The starting design was a 67-residue helical minibinder that rested its first and third helices and a loop against the CUB domain of embryonic protein UVS.2 from Xenopus laevis.

Target sequence: CSNLLPYSNGMMISANYPSAYPNNANCVWLIRTPSGQVTLQFQAFDIQSSSGCVSDYIKIYDGPTKAFPVLVNRACGTGLIPLQIASTNQMLVEFVSDRAVTGTGFKATYGSI

Starting binder sequence: SEEERARQRAMIQPALDYLLAARANLYALTPSERRGYNYDGISYAEQRRNIEARIATAESVLRRLAQ

Modelled complex:
Amino acid sequence: CSNLLPYSNGMMISANYPSAYPNNANCVWLIRTPSGQVTLQFQAFDIQSSSGCVSDYIKIYDGPTKAFPVLVNRACGTGLIPLQIASTNQMLVEFVSDRAVTGTGFKATYGSI
Amino acid sequence: SEEERARQRAMIQPALDYLLAARANLYALTPSERRGYNYDGISYAEQRRNIEARIATAESVLRRLAQ
Repeated sequence: CSNLLPYSNGMMISANYPSAYPNNANCVWLIRTPSGQVTLQFQAFDIQSSSGCVSDYIKIYDGPTKAFPVLVNRACGTGLIPLQIASTNQMLVEFVSDRAVTGTGFKATYGSI
Repeated sequence: SEEERARQRAMIQPALDYLLAARANLYALTPSERRGYNYDGISYAEQRRNIEARIATAESVLRRLAQ
């Protein structure tokens, strides 16, 4: 599942939020605002915990592909991710889940500064 | 508008504070801990450069919002 978000601001949520997210998700969101620097603020975050977040996780990159620097290395659990600020108008968000027990997912808003 | 800039500064300042604390924790590591550092395959040096870049980004935005 791949999503392009070309607007100056908006919302992104995991599938089924606030119900449990699906198993075996492999989704990316490319935030590409018209100008400025991308901000991403989480309002809800509930990703199944695992050691090293190897099972389910959010990972965030400072650019349009996974070749760009990592802003957030694999994150899981229930602690909110701090506000993320990209160095450009592009940020990539990856969400992966495995075949087992899930949480309620996430809700975030993106914008540009 | 000034109200919008104030909201944005209030949103960014906690993120900068978080990064400053993270940098302080990284600097508190002993030489042995630094050599063994592995944050999901990311070395101490790489993590330090990343955190410094993120701090610079946040500070640059705050300076822009102060004008």

The binder's helices covered a nonpolar patch formed by the target's Pro82, Leu83, Ile85 and Ile113. Its loop met target Asn73 and Arg74, while two arginines on helix 3 supplied hydrogen bonds. Nothing was tested at the bench, so all structures and effects on binding are computed predictions. Each step altered the baseline, meaning the best binder up to that point.

## Step 1: Tyr18 and Asp40

Y18R+D40N was expected to reduce affinity sharply. Binder Tyr18, on helix 1, had rested against target Pro82, and Asp40 in the loop had formed a salt bridge with target Arg74. Losing the ring or the negative charge could explain why the variant had no reliable pose.

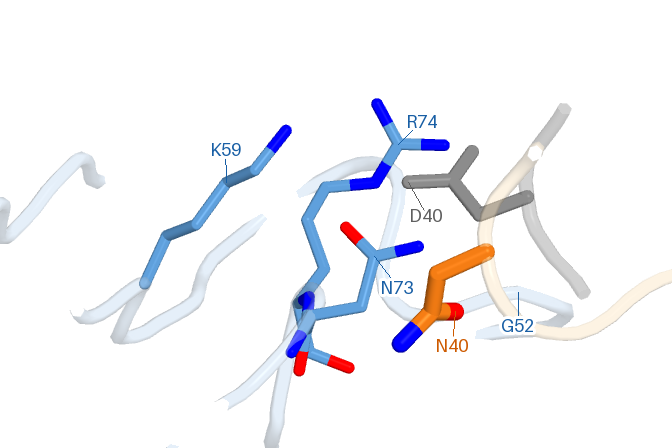
D40N overlaid on the baseline pose, with the old side chain gray, the new one orange, and target Lys59, Asn73 and Arg74 blue. Only one of the repeated predictions is pictured each time, with dashes for its possible hydrogen bonds; the text follows the consensus of the predictions, so the two can differ.

## Step 2: Gln8 and Arg54

Q8L+R54L was expected to hurt badly. Binder Gln8 had touched target Ile113, while Arg54 had hydrogen-bonded to the target's Gln84 and Leu71 backbone. Although both leucines had nonpolar neighbours available, no convincing complex emerged, and the cause remained unclear.

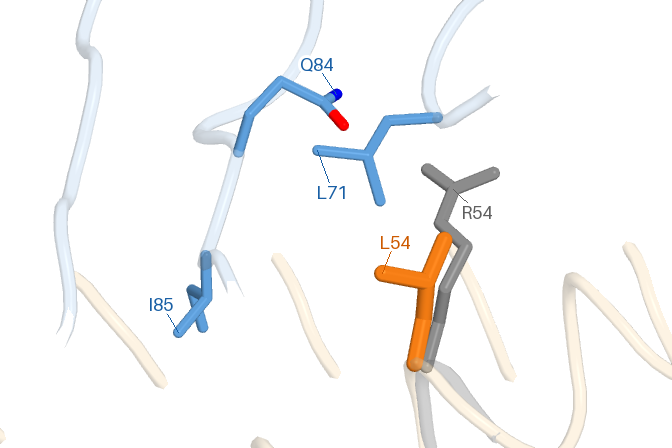
R54L on the baseline pose, beside target Leu71, Gln84 and Ile85.

## Step 3: Tyr18, Asn50 and Arg64

A large loss of affinity was expected from Y18V+N50E+R64Q. Binder Asn50 had only grazed target Val70, but Arg64 had hydrogen-bonded to the target's Gln37 and Ile113 backbone. Glutamine may have fallen short of those partners, or valine short of target Pro82.

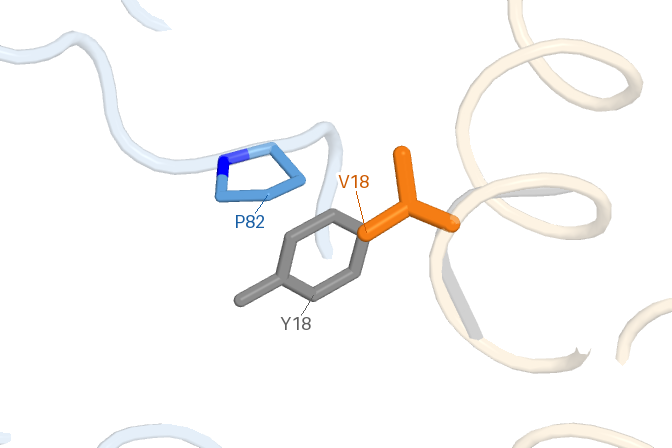
Y18V on the baseline pose, beside target Pro82.

## Step 4: Tyr18, Arg54 and Ala58

Y18Q+R54A+A58L was expected to hurt severely. The binder gave up its ring against target Pro82 and most of the side chain against target Leu71, while adding bulk near target Ile85. Either lost packing or crowding was plausible.

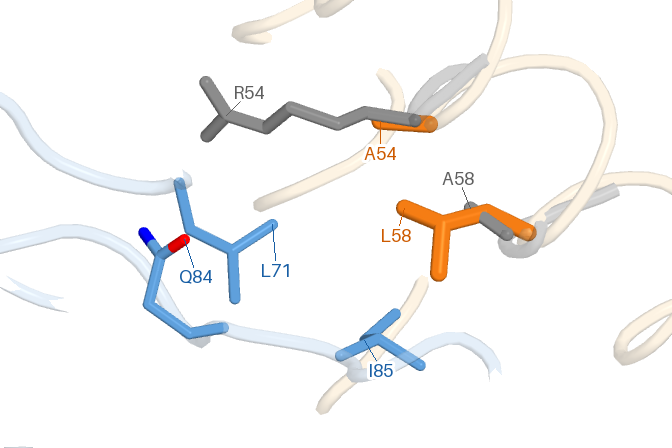
R54A+A58L on the baseline pose, near target Leu71, Gln84 and Ile85.

## Step 5: Ile12 and Ile42

With I12H+I42S, expected affinity fell steeply. Binder Ile12 had nestled against target Ile85 and Ile113, whereas Ile42 had only brushed target Asn73. A polar ring probably suited the two target isoleucines poorly, though its effect was not isolated.

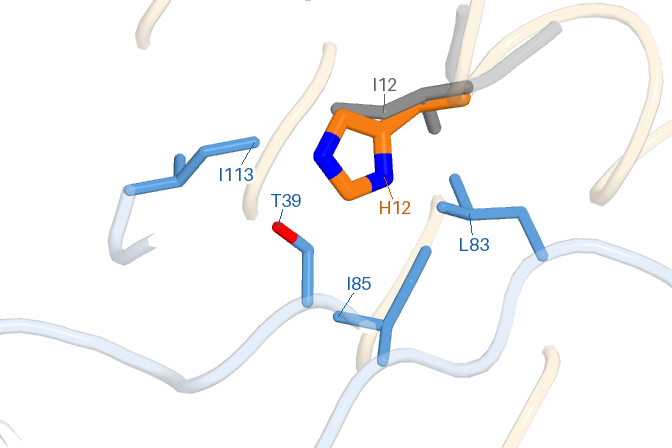
I12H on the baseline pose, among target Leu83, Ile85 and Ile113.

## Step 6: Asp40 and Arg54

D40Y+R54I was expected to reduce affinity greatly. Tyrosine could not reproduce the charge pairing with target Arg74, and branched isoleucine may have fitted awkwardly against target Leu71. The binder could no longer be placed with confidence.

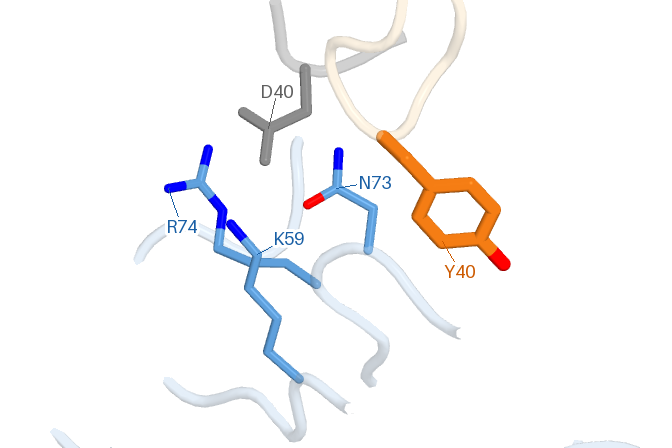
D40Y on the baseline pose, near target Lys59, Asn73 and Arg74.

## Step 7: Ile12 and Ala58

The pair I12F+A58F was expected to do considerable harm. Both binder positions faced target Ile85, Ile12 closely and Ala58 marginally. Since the replacements remained hydrophobic, the result suggested a problem of size or shape.

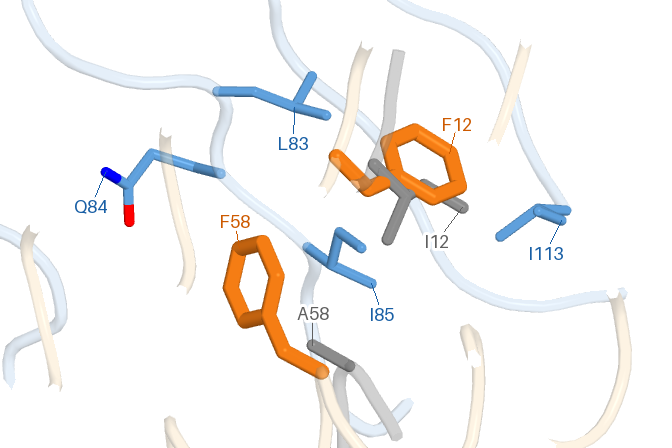
I12F+A58F with target Leu83, Gln84, Ile85 and Ile113.

## Step 8: Ile12, Ile42 and Arg64

I12E+I42M+R64W was expected to hurt greatly. Glutamate brought charge to a site facing target Ile85 and Ile113, and tryptophan replaced the arginine bonded to target Gln37. Either could have been costly, obscuring any effect of the loop methionine.

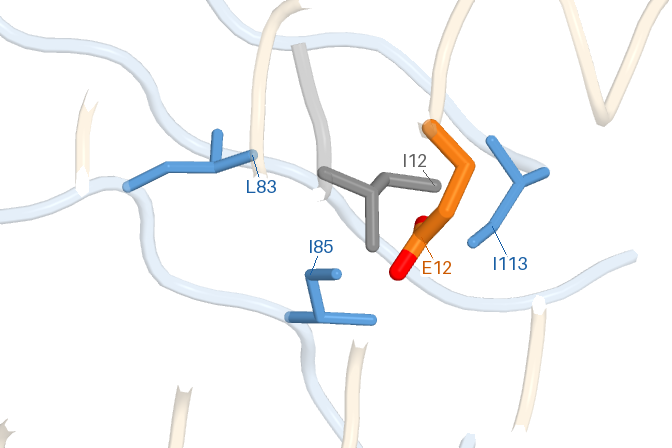
I12E with target Leu83, Ile85 and Ile113.

## Step 9: Gln8, Ala15 and Thr57

Much weaker binding was expected of Q8M+A15V+T57H. The original binder residues had lain against target Ile113, Leu83 and Ile85, respectively. Enlarging alanine and threonine may have held the helices away from that patch.

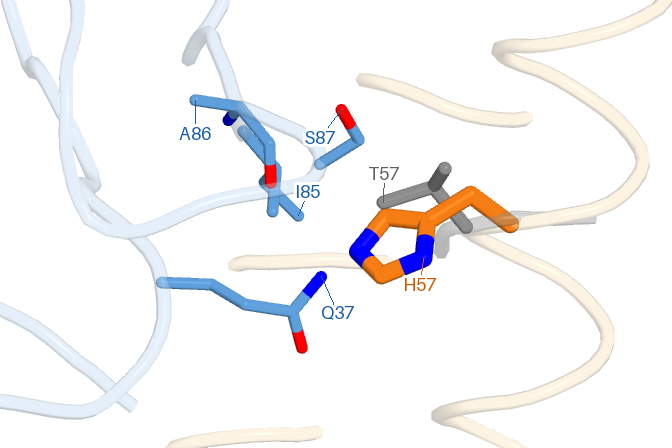
T57H with target Gln37, Ile85, Ala86 and Ser87.

## Step 10: Tyr39 and Val61

Y39L+V61F was expected to reduce affinity substantially. Binder Tyr39 had leaned on target Asn73 and bonded to it through the backbone, which leucine could in principle still do. Phenylalanine may have been too large for Val61's place against target Ile113, but no dependable pose confirmed this.

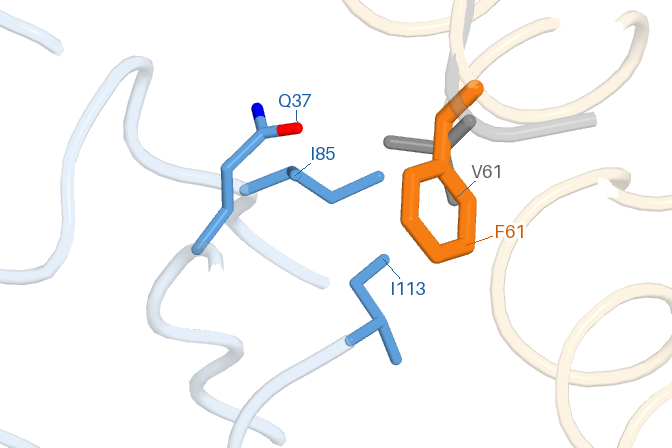
V61F with target Gln37, Ile85 and Ile113.

## Step 11: Val61 and Arg64

V61R+R64F carried a heavy expected cost in affinity. It put a charge where valine had met target Ile113, and a nonpolar ring where arginine had donated hydrogen bonds. Both sites on helix 3 thus appeared chemically mismatched.

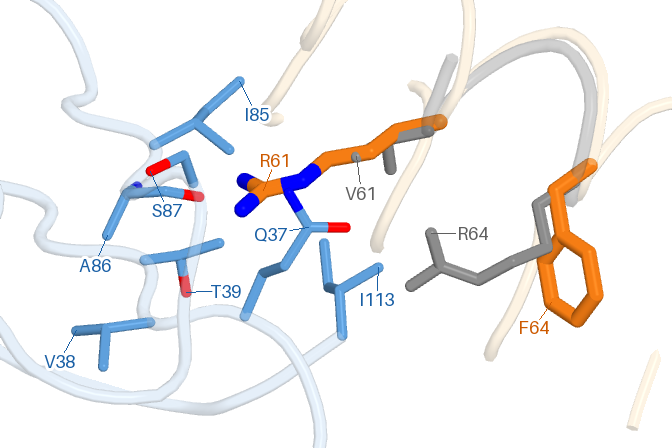
V61R+R64F on the baseline pose, near target Gln37, Ile85 and Ile113.

## Step 12: Met11 and Asn50

M11T+N50L was expected to hurt markedly. The binder's long, flexible Met11 had reached target Leu83, which threonine perhaps could not. Leucine near target Val70 evidently offered no adequate compensation.

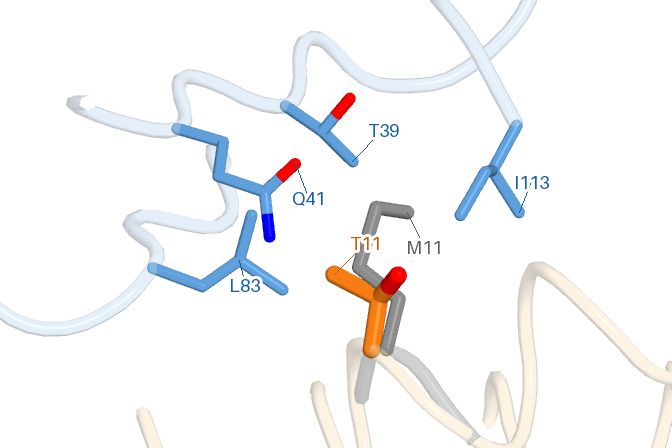
M11T on the baseline pose, near target Gln41, Leu83 and Ile113.

## Step 13: Met11 and Asp40

For M11H+D40Y, affinity was expected to drop far below the baseline. Histidine offered target Leu83 a more rigid, polar partner, and tyrosine removed the charge facing target Arg74. Their contributions could not be separated.

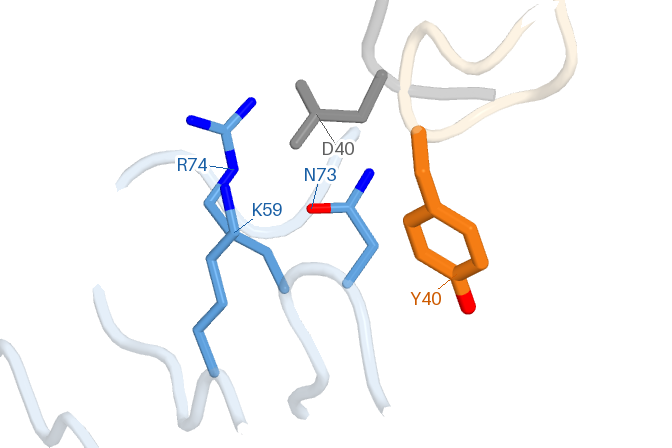
D40Y on the baseline pose, beside target Lys59, Asn73 and Arg74.

## Step 14: Arg54 and Arg64

R54P+R64K was expected to reduce affinity drastically. Proline, lacking a backbone amide hydrogen, may have distorted helix 3 beside target Leu71. Lysine kept the charge near target Gln37 but lacked arginine's hydrogen-bonding geometry.

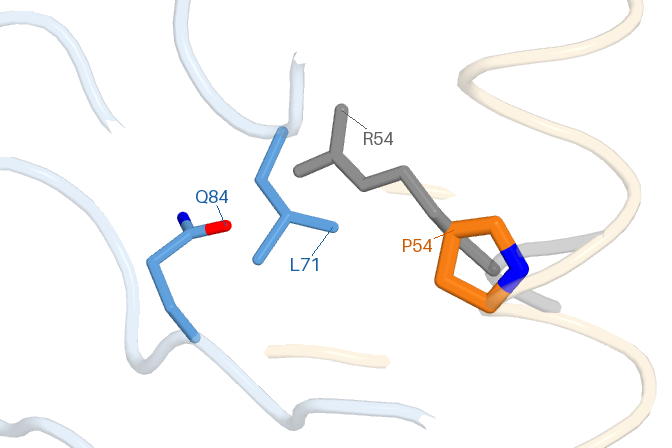
R54P on the baseline pose, beside target Leu71 and Gln84.

## Step 15: Asp40 and Ala58

D40W+A58W was expected to hurt a great deal. One tryptophan removed the salt bridge to target Arg74, and the other may have crowded target Ile85. As with every variant so far, the pose was uncertain and the starting design remained the baseline.

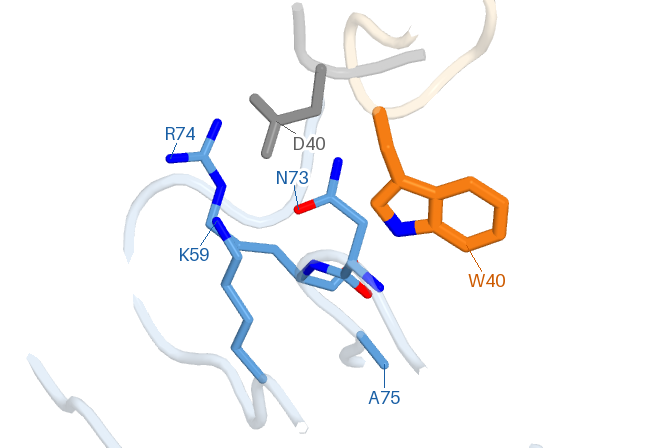
D40W on the baseline pose, near target Lys59, Asn73 and Arg74.

## Step 16: Arg35 and Arg54

R35I+R54Q was expected to enhance affinity greatly, and it became the baseline. Binder Gln54 still lay against target Leu71 but made neither of arginine's hydrogen bonds, showing that they were dispensable here. Binder Tyr39 gained a hydrogen bond to the backbone of target Arg74, while position 35, on helix 2, had no lasting contact before or after.

Removing positive charge may have eased the approach to a surface bearing target Lys59 and Arg74. Neither change was tried alone, however, so the credit belonged to the pair.

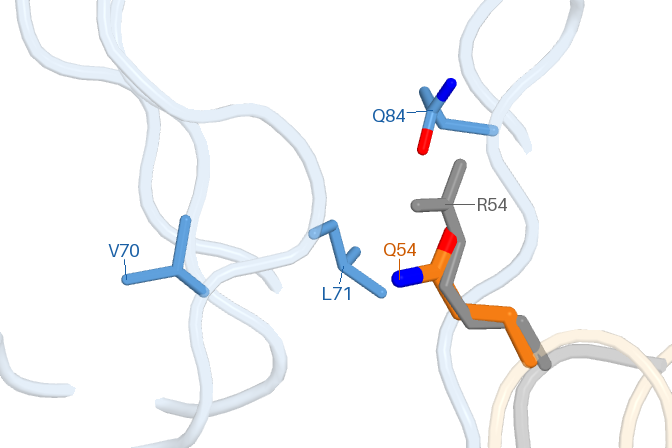
R54Q with target Val70, Leu71 and Gln84.

## Step 17: Ala10 and Gly36

A10R+G36S was expected to leave affinity about the same, and it was not kept. Neither binder position engaged the target steadily, with old or new residues, which fitted the neutral result. Binder Ile42 settled against target Asn73 without evident benefit.

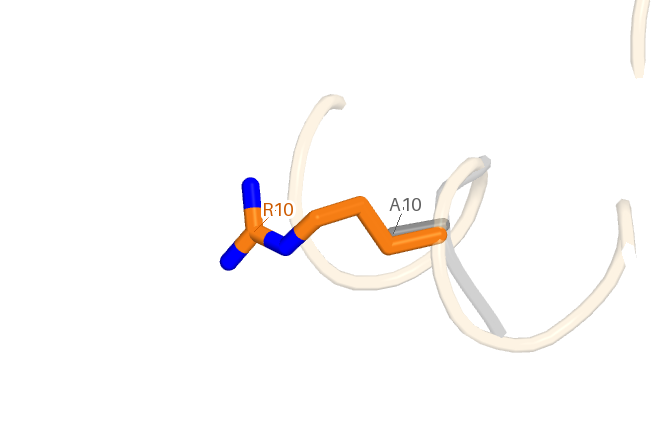
A10R, with no target residue near enough to be drawn.

## Step 18: Tyr39 and Arg64

Y39I+R64V was expected to hurt severely, leaving the baseline in place. Binder Tyr39 had engaged target Asn73 and Arg74, and branched isoleucine may have disturbed the loop. Valine's inability to bond to the target's Gln37 and Ile113 backbone offered another explanation.

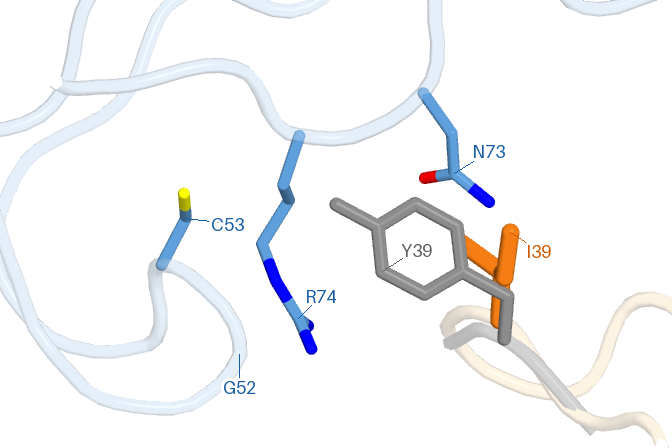
Y39I on the baseline pose, near target Cys53, Asn73 and Arg74.

## Step 19: Gly36, Tyr39 and Tyr44

G36S+Y39A+Y44W was expected to help, and all three changes were kept. Binder Ala39 only skimmed target Asn73, giving up the hydrogen bonds to it and to target Arg74. Binder positions 36 and 44 had no persistent target contact before or after. The contacts at these sites did not explain the gain, but Tyr39 was evidently replaceable.

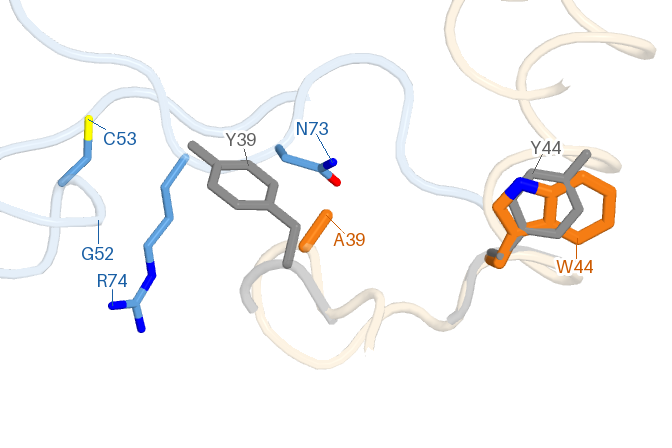
Y39A+Y44W with target Gly52, Cys53, Asn73 and Arg74.

## The resulting interface

The best design overall came from step 19 and carried R35I+G36S+Y39A+Y44W+R54Q. Together these changes were expected to enhance affinity greatly over the start, and the interface was predicted with confidence.

Final binder sequence: SEEERARQRAMIQPALDYLLAARANLYALTPSERISYNADGISWAEQRRNIEAQIATAESVLRRLAQ

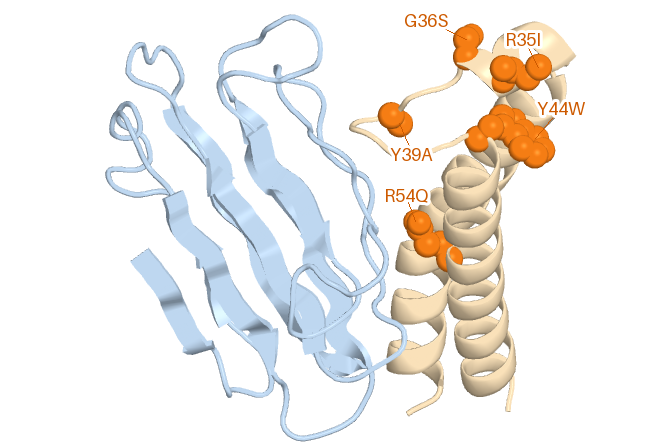
The final complex, with the target pale blue, the binder pale orange and side chains that differ from the start as orange spheres.

The predictions favored keeping the original cover over the target's nonpolar patch. On helix 1, this meant aromatic Tyr18 against target Pro82, flexible Met11 and small Ala15 against target Leu83, aliphatic Ile12 against target Ile85 and Ile113, and Gln8 beside the latter. On helix 3, compact Thr57 and Val61 met the same two isoleucines.

Around that patch, they favored an acid at binder position 40, which finally paired with both target Lys59 and Arg74, and arginine at 64 to bond with the target's Gln37 and Ile113 backbone. Neutral Gln54 suited target Leu71, and hydrophobic Ile42 lay against target Val70.

They disfavored variants with bulky residues at binder positions 57, 58 or 61, polar or aromatic residues at 12, proline in helix 3, or replacements for Met11, Tyr18, Asp40 or Arg64. Because every step combined changes, these preferences were inferred from patterns across variants and were not established for any single residue.